Refining a nanobody against bacterial acylphosphatase

The site on this bacterial acylphosphatase poses a mixed chemical problem. A helix lies beside a strand, and their small nonpolar side chains are interspersed with acids and a histidine. A binder must cover the nonpolar patches without stranding the polar groups, which give up water when buried.

Target sequence: MPIARFHIEGRVQGVGFRAATRAAAMRIGLVGYAMNRADGSVEVLACGSEAALAELHDWLTIGPALAQVDRVCVSEAPDAVVSNANFEIHRGRDS

Starting nanobody, 113 residues: QVQLQESGGGLVQPGGSLRLSCAASGTTISGKWMGWYRQAPGKERELVASILSSSFILYAESVEGRFTISRDNVKNTLYLQMNSLKPEDTAMYYCRDRNSNSWGQGTQVTVSS

Structure prediction before any mutation:
């Protein structure tokens, strides 16, 4: 199964982006994670069919109602480690 | 500034073939998620084929087995080889760079006897 990494820029933190992405990914049938980055962007890693990844990409260009997505960059991530069971929200290492 | 220029459209009989080209400038297409879309009169624009890499290619069900997307990174050009053309393939065909959300101006394909 292909693995892709998405880098989402814009007003995308603090607007429910990661939770909405998880909901979309689970509806589409993708596993992986969504994570806030220190620079204000969101990282999404997803594993699934090419069709499912394209559907997620189209959704990510819009995002949830409160988000303003300026850009979505995508790359292959063939060496990434992905949970086979779930789509997670990653919070970083601190609490 | 990203610019995409399609060419290769034209009038062709059913069962014929065409090869579309999309020349890119202002970006390199290597490593980018590129695609071909089409829009028939009175219809919404739809995905025809997309390519991120040689092992990451998607085709619309209606064209699978008949169309082949490819790119030449040296010429910075995306291609769509269209075989076994049908009247339902008649549309304006657009090149897209998903990474920059850039579109070309389109090239017309008309399949008619």
């Amino acid at each position: 199964m292909p693995i892709a990494r998405f880098h989402i820029e814009g007003r995308v933190q603090g607007v429910g982006f990661r939770a909405a992405t998880r909901a979309a990914a689970m509806r589409i049938g993708l596993v992986g994670y969504a994570m806030n980055r220190a620079d204000g962007s969101v990282e999404v890693l997803a594993c699934g069919s090419e069709a499912a990844l394209a559907e997620l990409h189209d959704w990510l260009t819009i995002g949830p109602a409160l988000a303003q997505v300026d850009r979505v960059c995508v790359s292959e991530a063939p060496d990434a480690v992905v949970s086979n069971a779930n789509f997670e929200i990653h919070r970083g290492r601190d609490s | 500034q990203v610019q995409l220029q399609e060419s290769g459209g034209g009038l062709v009989q059913p069962g014929g073939s065409l090869r579309l080209s999309c020349a890119a400038s202002g970006t390199t297409i290597s490593g980018k998620w590129m695609g071909w879309y089409r829009q028939a009169p009175g219809k919404e624009r739809e995905l025809v084929a997309s390519i991120l890499s040689s092992s990451f290619i998607l085709y619309a069900e209606s064209v699978e087995g008949r169309f082949t997307i490819s790119r030449d990174n040296v010429k910075n050009t995306l291609y769509l080889q269209m075989n076994s053309l049908k009247p339902e393939d008649t549309a304006m065909y657009y090149c897209r760079d998903r990474n920059s959300n850039s579109w070309g101006q389109g090239t017309q394909v008309t399949v008619s006897s």

All structures and effects described here come from a structural model, so they are plausible predictions that no experiment has verified. Residues are numbered sequentially along each chain, not by an antibody scheme. Every replacement is made in the binder and judged against the parent, the best design so far.

At the start, the binder's Trp33 in CDR1 rests across the target's helix and strand. CDR2 meets the target around Glu50 and Glu76, while CDR3 reaches the target's His57, Asp58 and Val74.

Step 1. The first replacement is p.Leu58Lys in CDR2, where the leucine lies against the target's Glu50 and Ala51. Modelling suggests poorer binding, and the parent stays. The variant cannot be placed reliably on the target. Lysine might seem a natural partner for glutamate, but this spot probably favors compact nonpolar contact over an added charge.

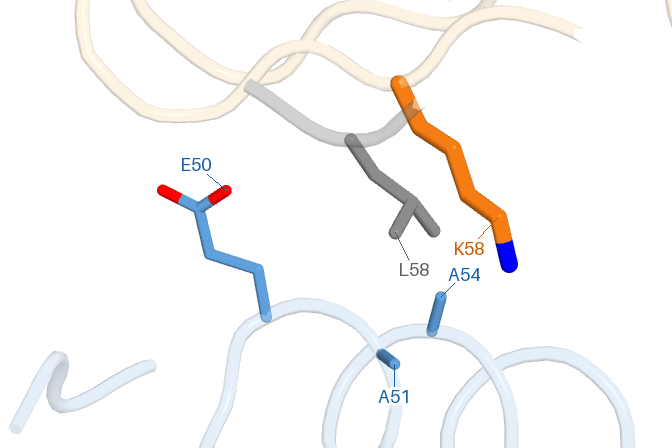
The site of p.Leu58Lys, with the old side chain in gray, the new one in orange and the target's Glu50, Ala51 and Ala54 in blue. Only one of the repeated predictions is pictured each time, with dashes for its possible hydrogen bonds; the description keeps to bonds found in a majority of the models.

Step 2. Here p.Trp33Ser, p.Phe56Lys and p.Ile57Ser come together. Trp33 covers the target's Leu53, Ala54, His57 and Val74; Phe56 meets its Pro2, Glu50, Leu53 and Glu76; Ile57 grazes its Glu50. The variant is predicted to lose affinity and is set aside. No dependable pose emerges. Removing two aromatic rings plausibly strips away much nonpolar contact, though no single replacement can be blamed.

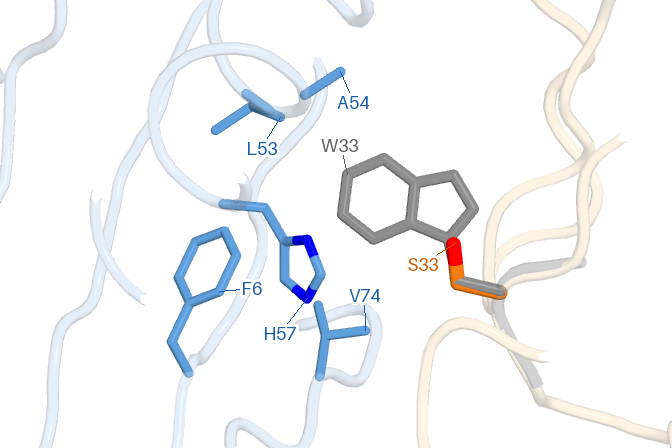
The p.Trp33Ser replacement, overlaid on the parent's pose, near the target's Leu53, Ala54, His57 and Val74.

Step 3. This step combines p.Ser53His, p.Ile57Lys and p.Asn99Val. Ser53 hydrogen-bonds to the target's Glu76, Ile57 brushes its Glu50, and Asn99 in CDR3 bonds to its Val74 backbone. Incorporating all three is expected to reduce affinity, so none is kept. The binding geometry becomes uncertain. Valine's side chain cannot hydrogen-bond as asparagine's does, which may be part of the cost.

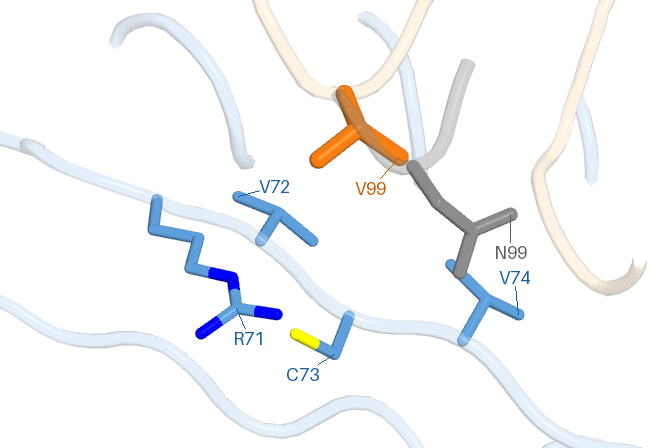
The p.Asn99Val replacement beside the target's strand from Arg71 to Val74.

Step 4. In CDR2, p.Leu52Met changes a residue that contacts the target's Glu76. The variant shows improved binding in the model and becomes the parent. Methionine keeps that contact and adds the target's Ser75, probably because its longer, flexible chain reaches farther along the strand.

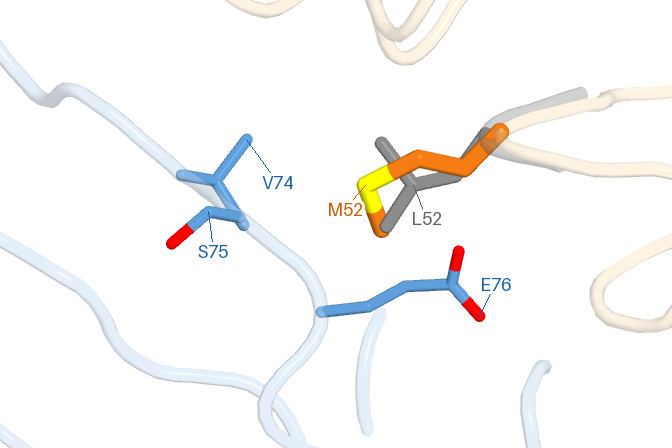
The p.Leu52Met replacement with the target's Val74, Ser75 and Glu76.

Step 5. In CDR3, p.Arg96Phe changes an arginine that forms a salt bridge with the target's Asp58. The variant's predicted binding underperforms the parent's, and arginine stays. The model finds no convincing arrangement, suggesting that in this parent the ring cannot make up for the lost charge pair.

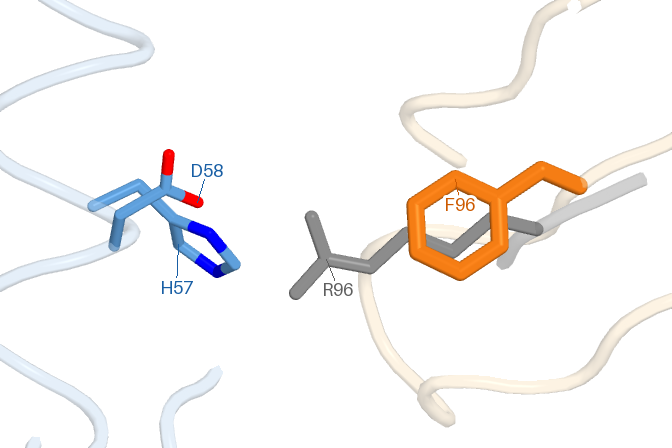
The p.Arg96Phe replacement with the target's His57 and Asp58.

Step 6. Next come p.Ser53Glu, p.Phe56His and p.Arg98Phe. Ser53 hydrogen-bonds to the target's Glu76, and Phe56 contacts its Pro2, Glu50, Leu53 and Glu76. Arg98 lies against the target's Ala54 and His57, hydrogen-bonding to the latter and forming a salt bridge with its Asp58. The combination appears beneficial to computed binding and is carried forward.

The binder shifts on the target. Glu53 meets the target's Ser75 and Glu76, with backbone-mediated hydrogen bonds to Glu76 despite their like charges. His56 only skims the target's Glu50. Phe98 gives up the salt bridge but still lies on the target's Ala54 and His57, bonding to His57 through its own backbone. Elsewhere, Met52 trades the target's Ser75 for Pro2 and Glu50, Ser50 gains a hydrogen bond to that glutamate, and Trp33 leaves the target's His57. The gain may come from this overall reseating and cannot be assigned to one replacement.

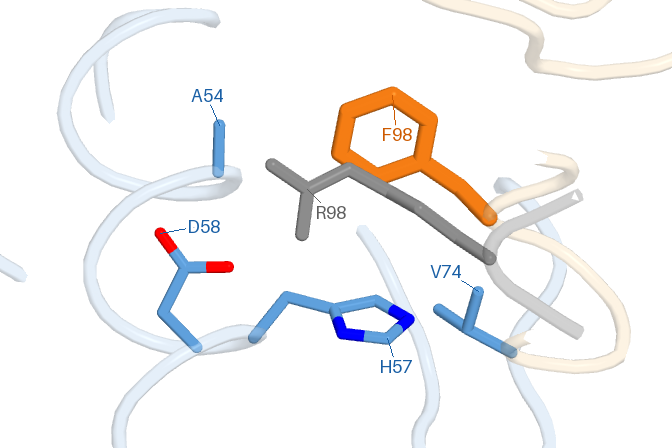
The p.Arg98Phe replacement with the target's Ala54, His57, Asp58 and Val74.

Step 7. With p.Ile57Leu, a CDR2 residue at the fringe of the target's Glu50 becomes its isomer. Modelling suggests weaker binding, so isoleucine remains. Leucine makes the same glancing contact, which leaves the difference unexplained.

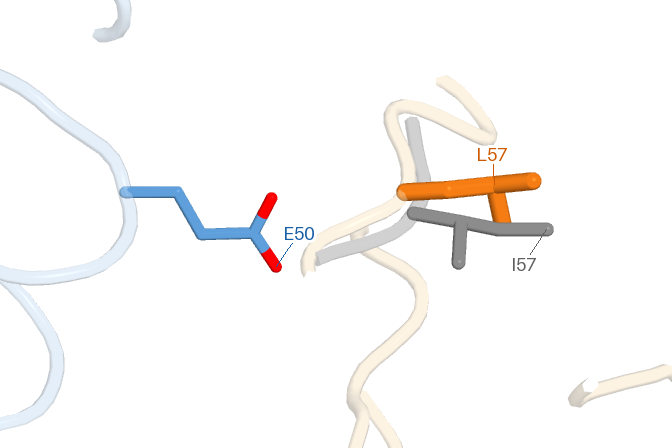
The p.Ile57Leu replacement near the target's Glu50.

Step 8. The p.Arg96Phe replacement returns in the current parent, where Arg96 touches and hydrogen-bonds to the target's His57 and pairs with its Asp58. The variant gains substantially in predicted affinity and becomes the parent. Phe96 rests on the target's His57, and the binder moves again. Trp33 leaves the target's Leu53 and Ala54 for Ala4, Ser75 and Glu76, while Ser50 loses its bond to the target's Glu50. The contrast with step 5 suggests that the changes in step 6 created a setting where a ring serves better than a salt bridge. A replacement's value depends on its neighbors.

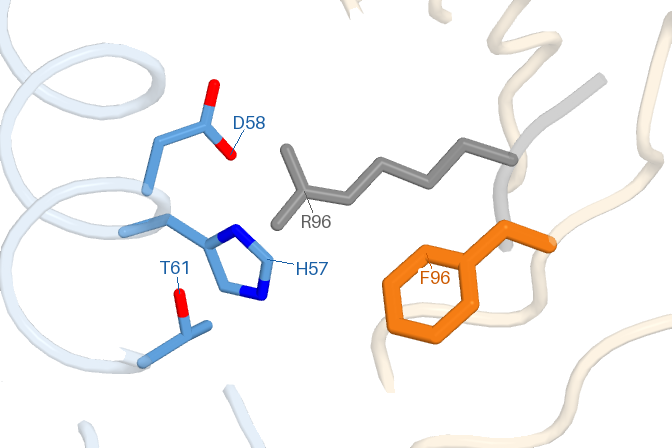
The p.Arg96Phe replacement with the target's His57, Asp58 and Thr61.

Step 9. At the same position, p.Phe96Gln exchanges the ring lying on the target's His57 for an amide. Incorporating it is expected to reduce affinity sharply, and phenylalanine stays. The variant has no well-defined pose. Glutamine offers neither a broad flat face nor arginine's charge, so it likely supports neither way of engaging the helix.

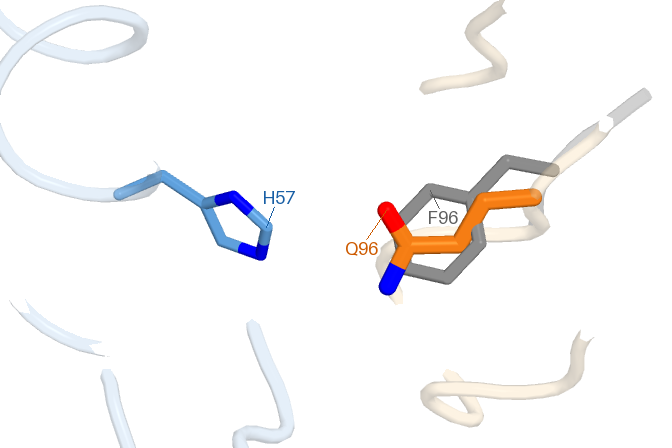
The p.Phe96Gln replacement with the target's His57.

Step 10. This variant carries p.Trp33Ala, p.Glu53Tyr and p.Phe98Tyr. Trp33 spans the target's Ala4, Val74, Ser75 and Glu76, and Glu53 engages the last two. Phe98 contacts the target's His57 and Val74, sharing a backbone-to-backbone hydrogen bond with the valine. The variant shows greatly reduced binding in the model and is dropped. Its placement is unresolved. Alanine would leave a gap where tryptophan lay, but either tyrosine could also contribute.

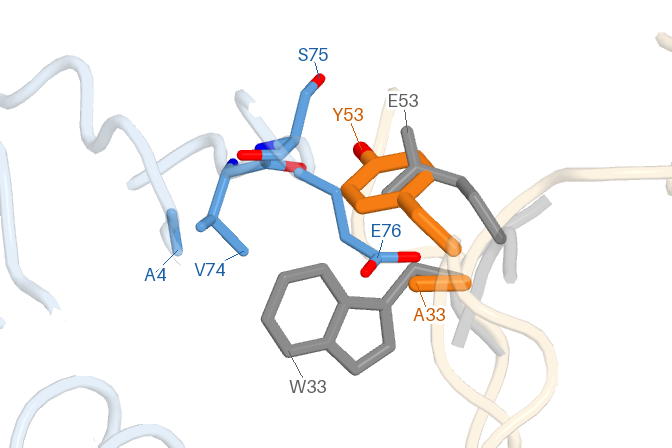
The p.Glu53Tyr and p.Trp33Ala replacements, superposed on the parent's pose, with the target's Ala4, Val74, Ser75 and Glu76.

Step 11. In CDR2, p.His56Asn changes a ring that now sits against the target's Glu50. The variant's predicted binding falls far below the parent's, so histidine is retained. Asparagine keeps the contact and even adds a hydrogen bond to that glutamate. The contacts do not account for the loss, and they show that an extra hydrogen bond guarantees nothing.

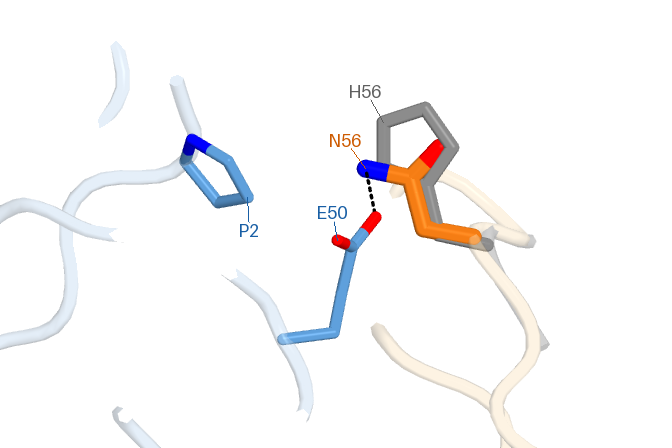
The p.His56Asn replacement with the target's Pro2 and Glu50.

Step 12. Here p.Ser54Ala joins p.Phe98Met and p.Asn99Trp. Ser54 in CDR2 hydrogen-bonds to the target's Glu76 through both backbone and side chain. Phe98 contacts the target's His57 and Val74, and Asn99 bonds to its Val74 backbone and Ser75. The set appears highly detrimental to computed binding and is discarded. No trustworthy complex results, perhaps because two small hydrogen-bonding side chains and a ring change at once.

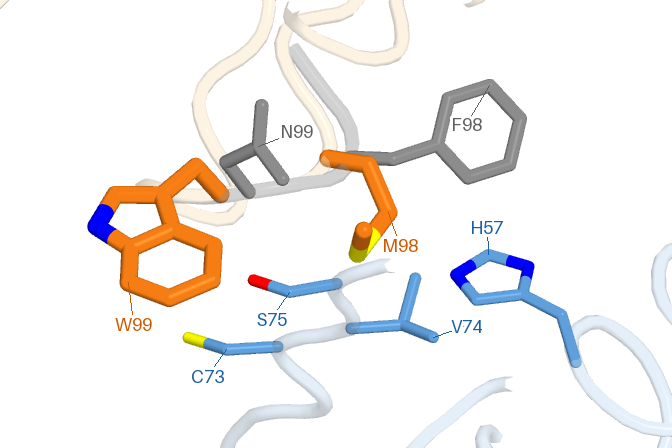
The p.Phe98Met and p.Asn99Trp replacements, laid over the parent's pose, with the target's His57, Cys73, Val74 and Ser75.

Step 13. This step combines p.Ser54Thr, p.Leu58Pro and p.Asn101Asp. Ser54 bonds to the target's Glu76, Leu58 lies on its Glu50 and Ala51, and Asn101 in CDR3 meets its Arg71 and Val72. Modelling suggests much poorer binding, and the parent stands. The variant cannot be positioned with confidence. Proline may distort the binder's backbone, although the three effects cannot be separated.

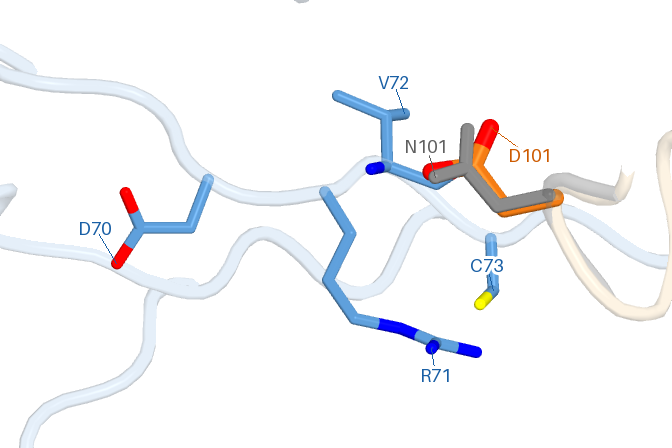
The p.Asn101Asp replacement, overlaid on the parent's pose, beside the target's Asp70 to Cys73.

Step 14. With p.Met52Ile, the residue touching the target's Pro2, Glu50 and Glu76 changes shape. The variant is predicted to lose much affinity, so methionine stays. The model settles on no clear pose. Isoleucine is also nonpolar, but being shorter and branched near the backbone, it probably cannot span the same surface.

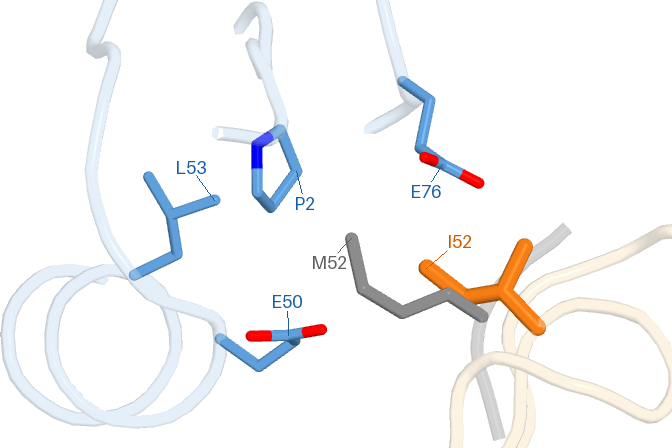
The p.Met52Ile replacement, superposed on the parent's pose, with the target's Pro2, Glu50, Leu53 and Glu76.

Step 15. The p.Ser54Arg replacement puts a positive charge where serine hydrogen-bonds to the target's Glu76. Incorporating it is expected to cut affinity severely, and it is not kept. The binding mode is left in doubt. Although the charges are complementary, arginine is probably too long for a spot suited to a short hydroxyl group.

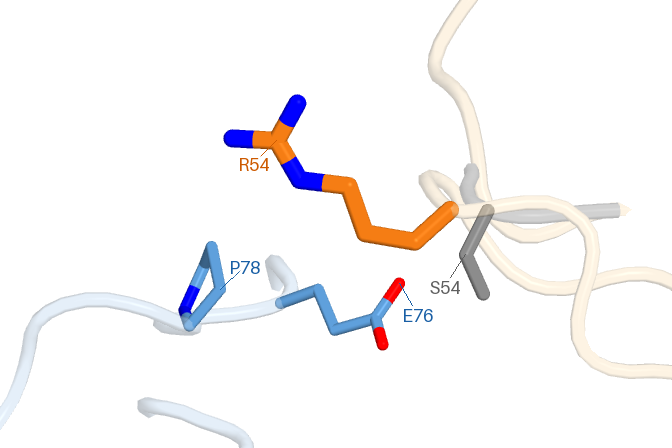
The p.Ser54Arg replacement with the target's Glu76 and Pro78.

Step 16. Now p.Glu53Tyr is made alone, at the residue that lies along the target's Ser75 and Glu76 and hydrogen-bonds to the latter. The variant shows far weaker modelled binding, and glutamate remains. No reliable pose is found. Removing a like-charge pairing sounds attractive, but the bulky ring may disrupt the close approach to the strand. This replacement could by itself explain step 10.

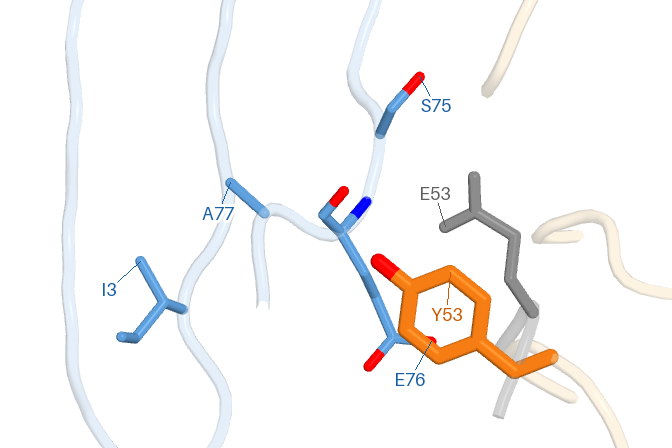
The p.Glu53Tyr replacement, laid over the parent's pose, with the target's Ile3, Ser75, Glu76 and Ala77.

Step 17. In CDR3, p.Ser100Lys changes a residue whose backbone hydrogen-bonds to the target's Arg71. The variant's predicted binding roughly parallels the parent's, and the parent is kept. Lysine makes the same bond, so the side chain probably matters little here.

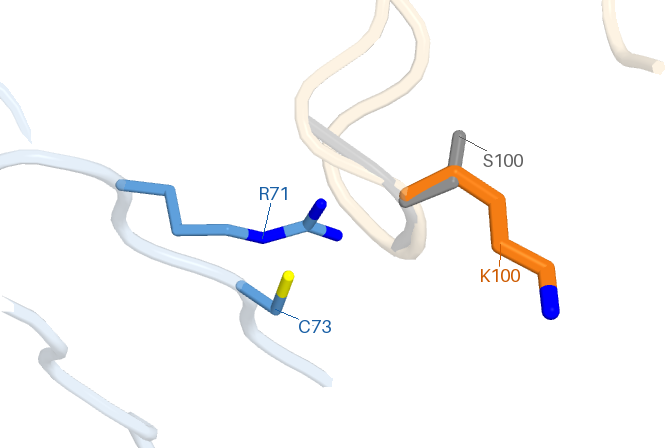
The p.Ser100Lys replacement with the target's Arg71 and Cys73.

Step 18. This variant has p.Trp33Arg, p.Met52Leu and p.Glu53His. Trp33 covers the target's Ala4 and Val74 through Glu76, Met52 touches its Pro2, Glu50 and Glu76, and Glu53 engages its Ser75 and Glu76. The combination appears very detrimental to computed binding and is not adopted. Its docking is uncertain, plausibly because three residues surrounding the target's Glu76 change together.

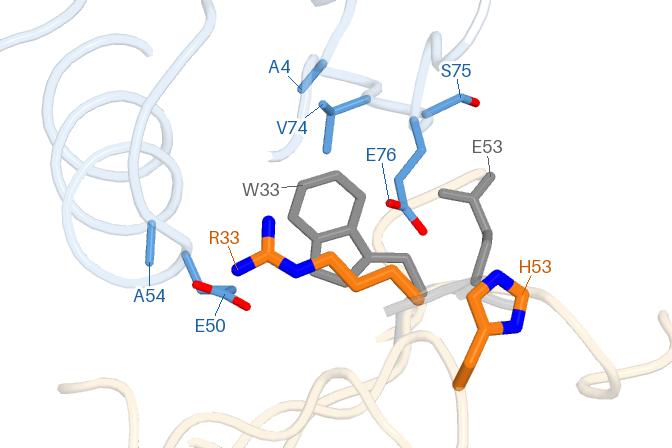
The p.Trp33Arg and p.Glu53His replacements, overlaid on the parent's pose, with the target's Ala4, Glu50, Ala54 and Val74 to Glu76.

Step 19. The p.Ser54Ile replacement makes a hydrogen-bonding partner of the target's Glu76 nonpolar. Modelling suggests far poorer binding, so serine stays. Again there is no credible pose. Isoleucine lacks the hydroxyl and adds bulk, which, together with step 15, suggests that this position needs to be small and polar.

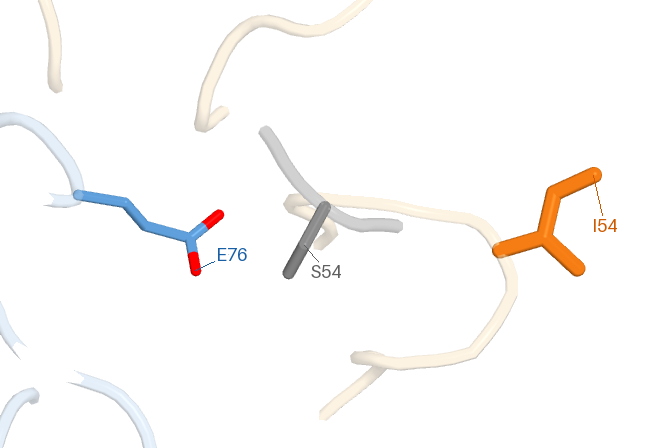
The p.Ser54Ile replacement, superposed on the parent's pose, with the target's Glu76.

The best design overall is the one from step 8, carrying p.Leu52Met, p.Ser53Glu, p.Phe56His, p.Arg96Phe and p.Arg98Phe. Its predicted binding is far better than the starting nanobody's, and its interface is modelled with confidence.

Final sequence: QVQLQESGGGLVQPGGSLRLSCAASGTTISGKWMGWYRQAPGKERELVASIMESSHILYAESVEGRFTISRDNVKNTLYLQMNSLKPEDTAMYYCFDFNSNSWGQGTQVTVSS

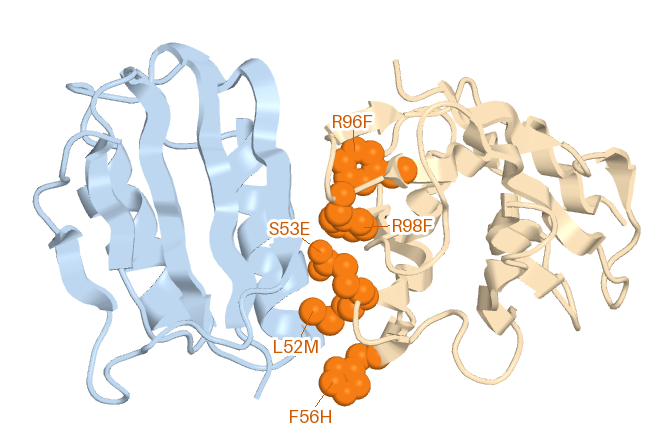
The final complex, with the target in pale blue, the binder in pale orange and the side chains that differ from the start as orange spheres.

The predictions favor a binder that covers the target's His57 with aromatic rings and follows its strand with hydrogen bonds. At the helix, this means phenylalanine at binder positions 96 and 98, with the framework's Tyr37 bonding to the target's His57 and Asp58. Phe96 helps only once the step 6 replacements are present. Along the target's strand, binder residues 98 to 101 run from Ser75 to Arg71, relying heavily on backbone bonds, and position 100 accepts either serine or lysine.

Around the target's Glu76, the model favors long, unbranched Met52, Glu53 despite its charge, and small, polar Ser54. Trp33 supplies broad contact there, though it is never replaced alone. Near the target's Glu50, the preferred binder residues are His56, Ile57 and nonpolar Leu58.

The changes predicted to be worth avoiding are branching at binder position 52, bulk at 53 or 54, and an amide in place of the ring at 56 or 96. A positive charge at 54 or 58 also fares poorly, even beside a target acid. At this site, fit appears to count for more than simple charge matching.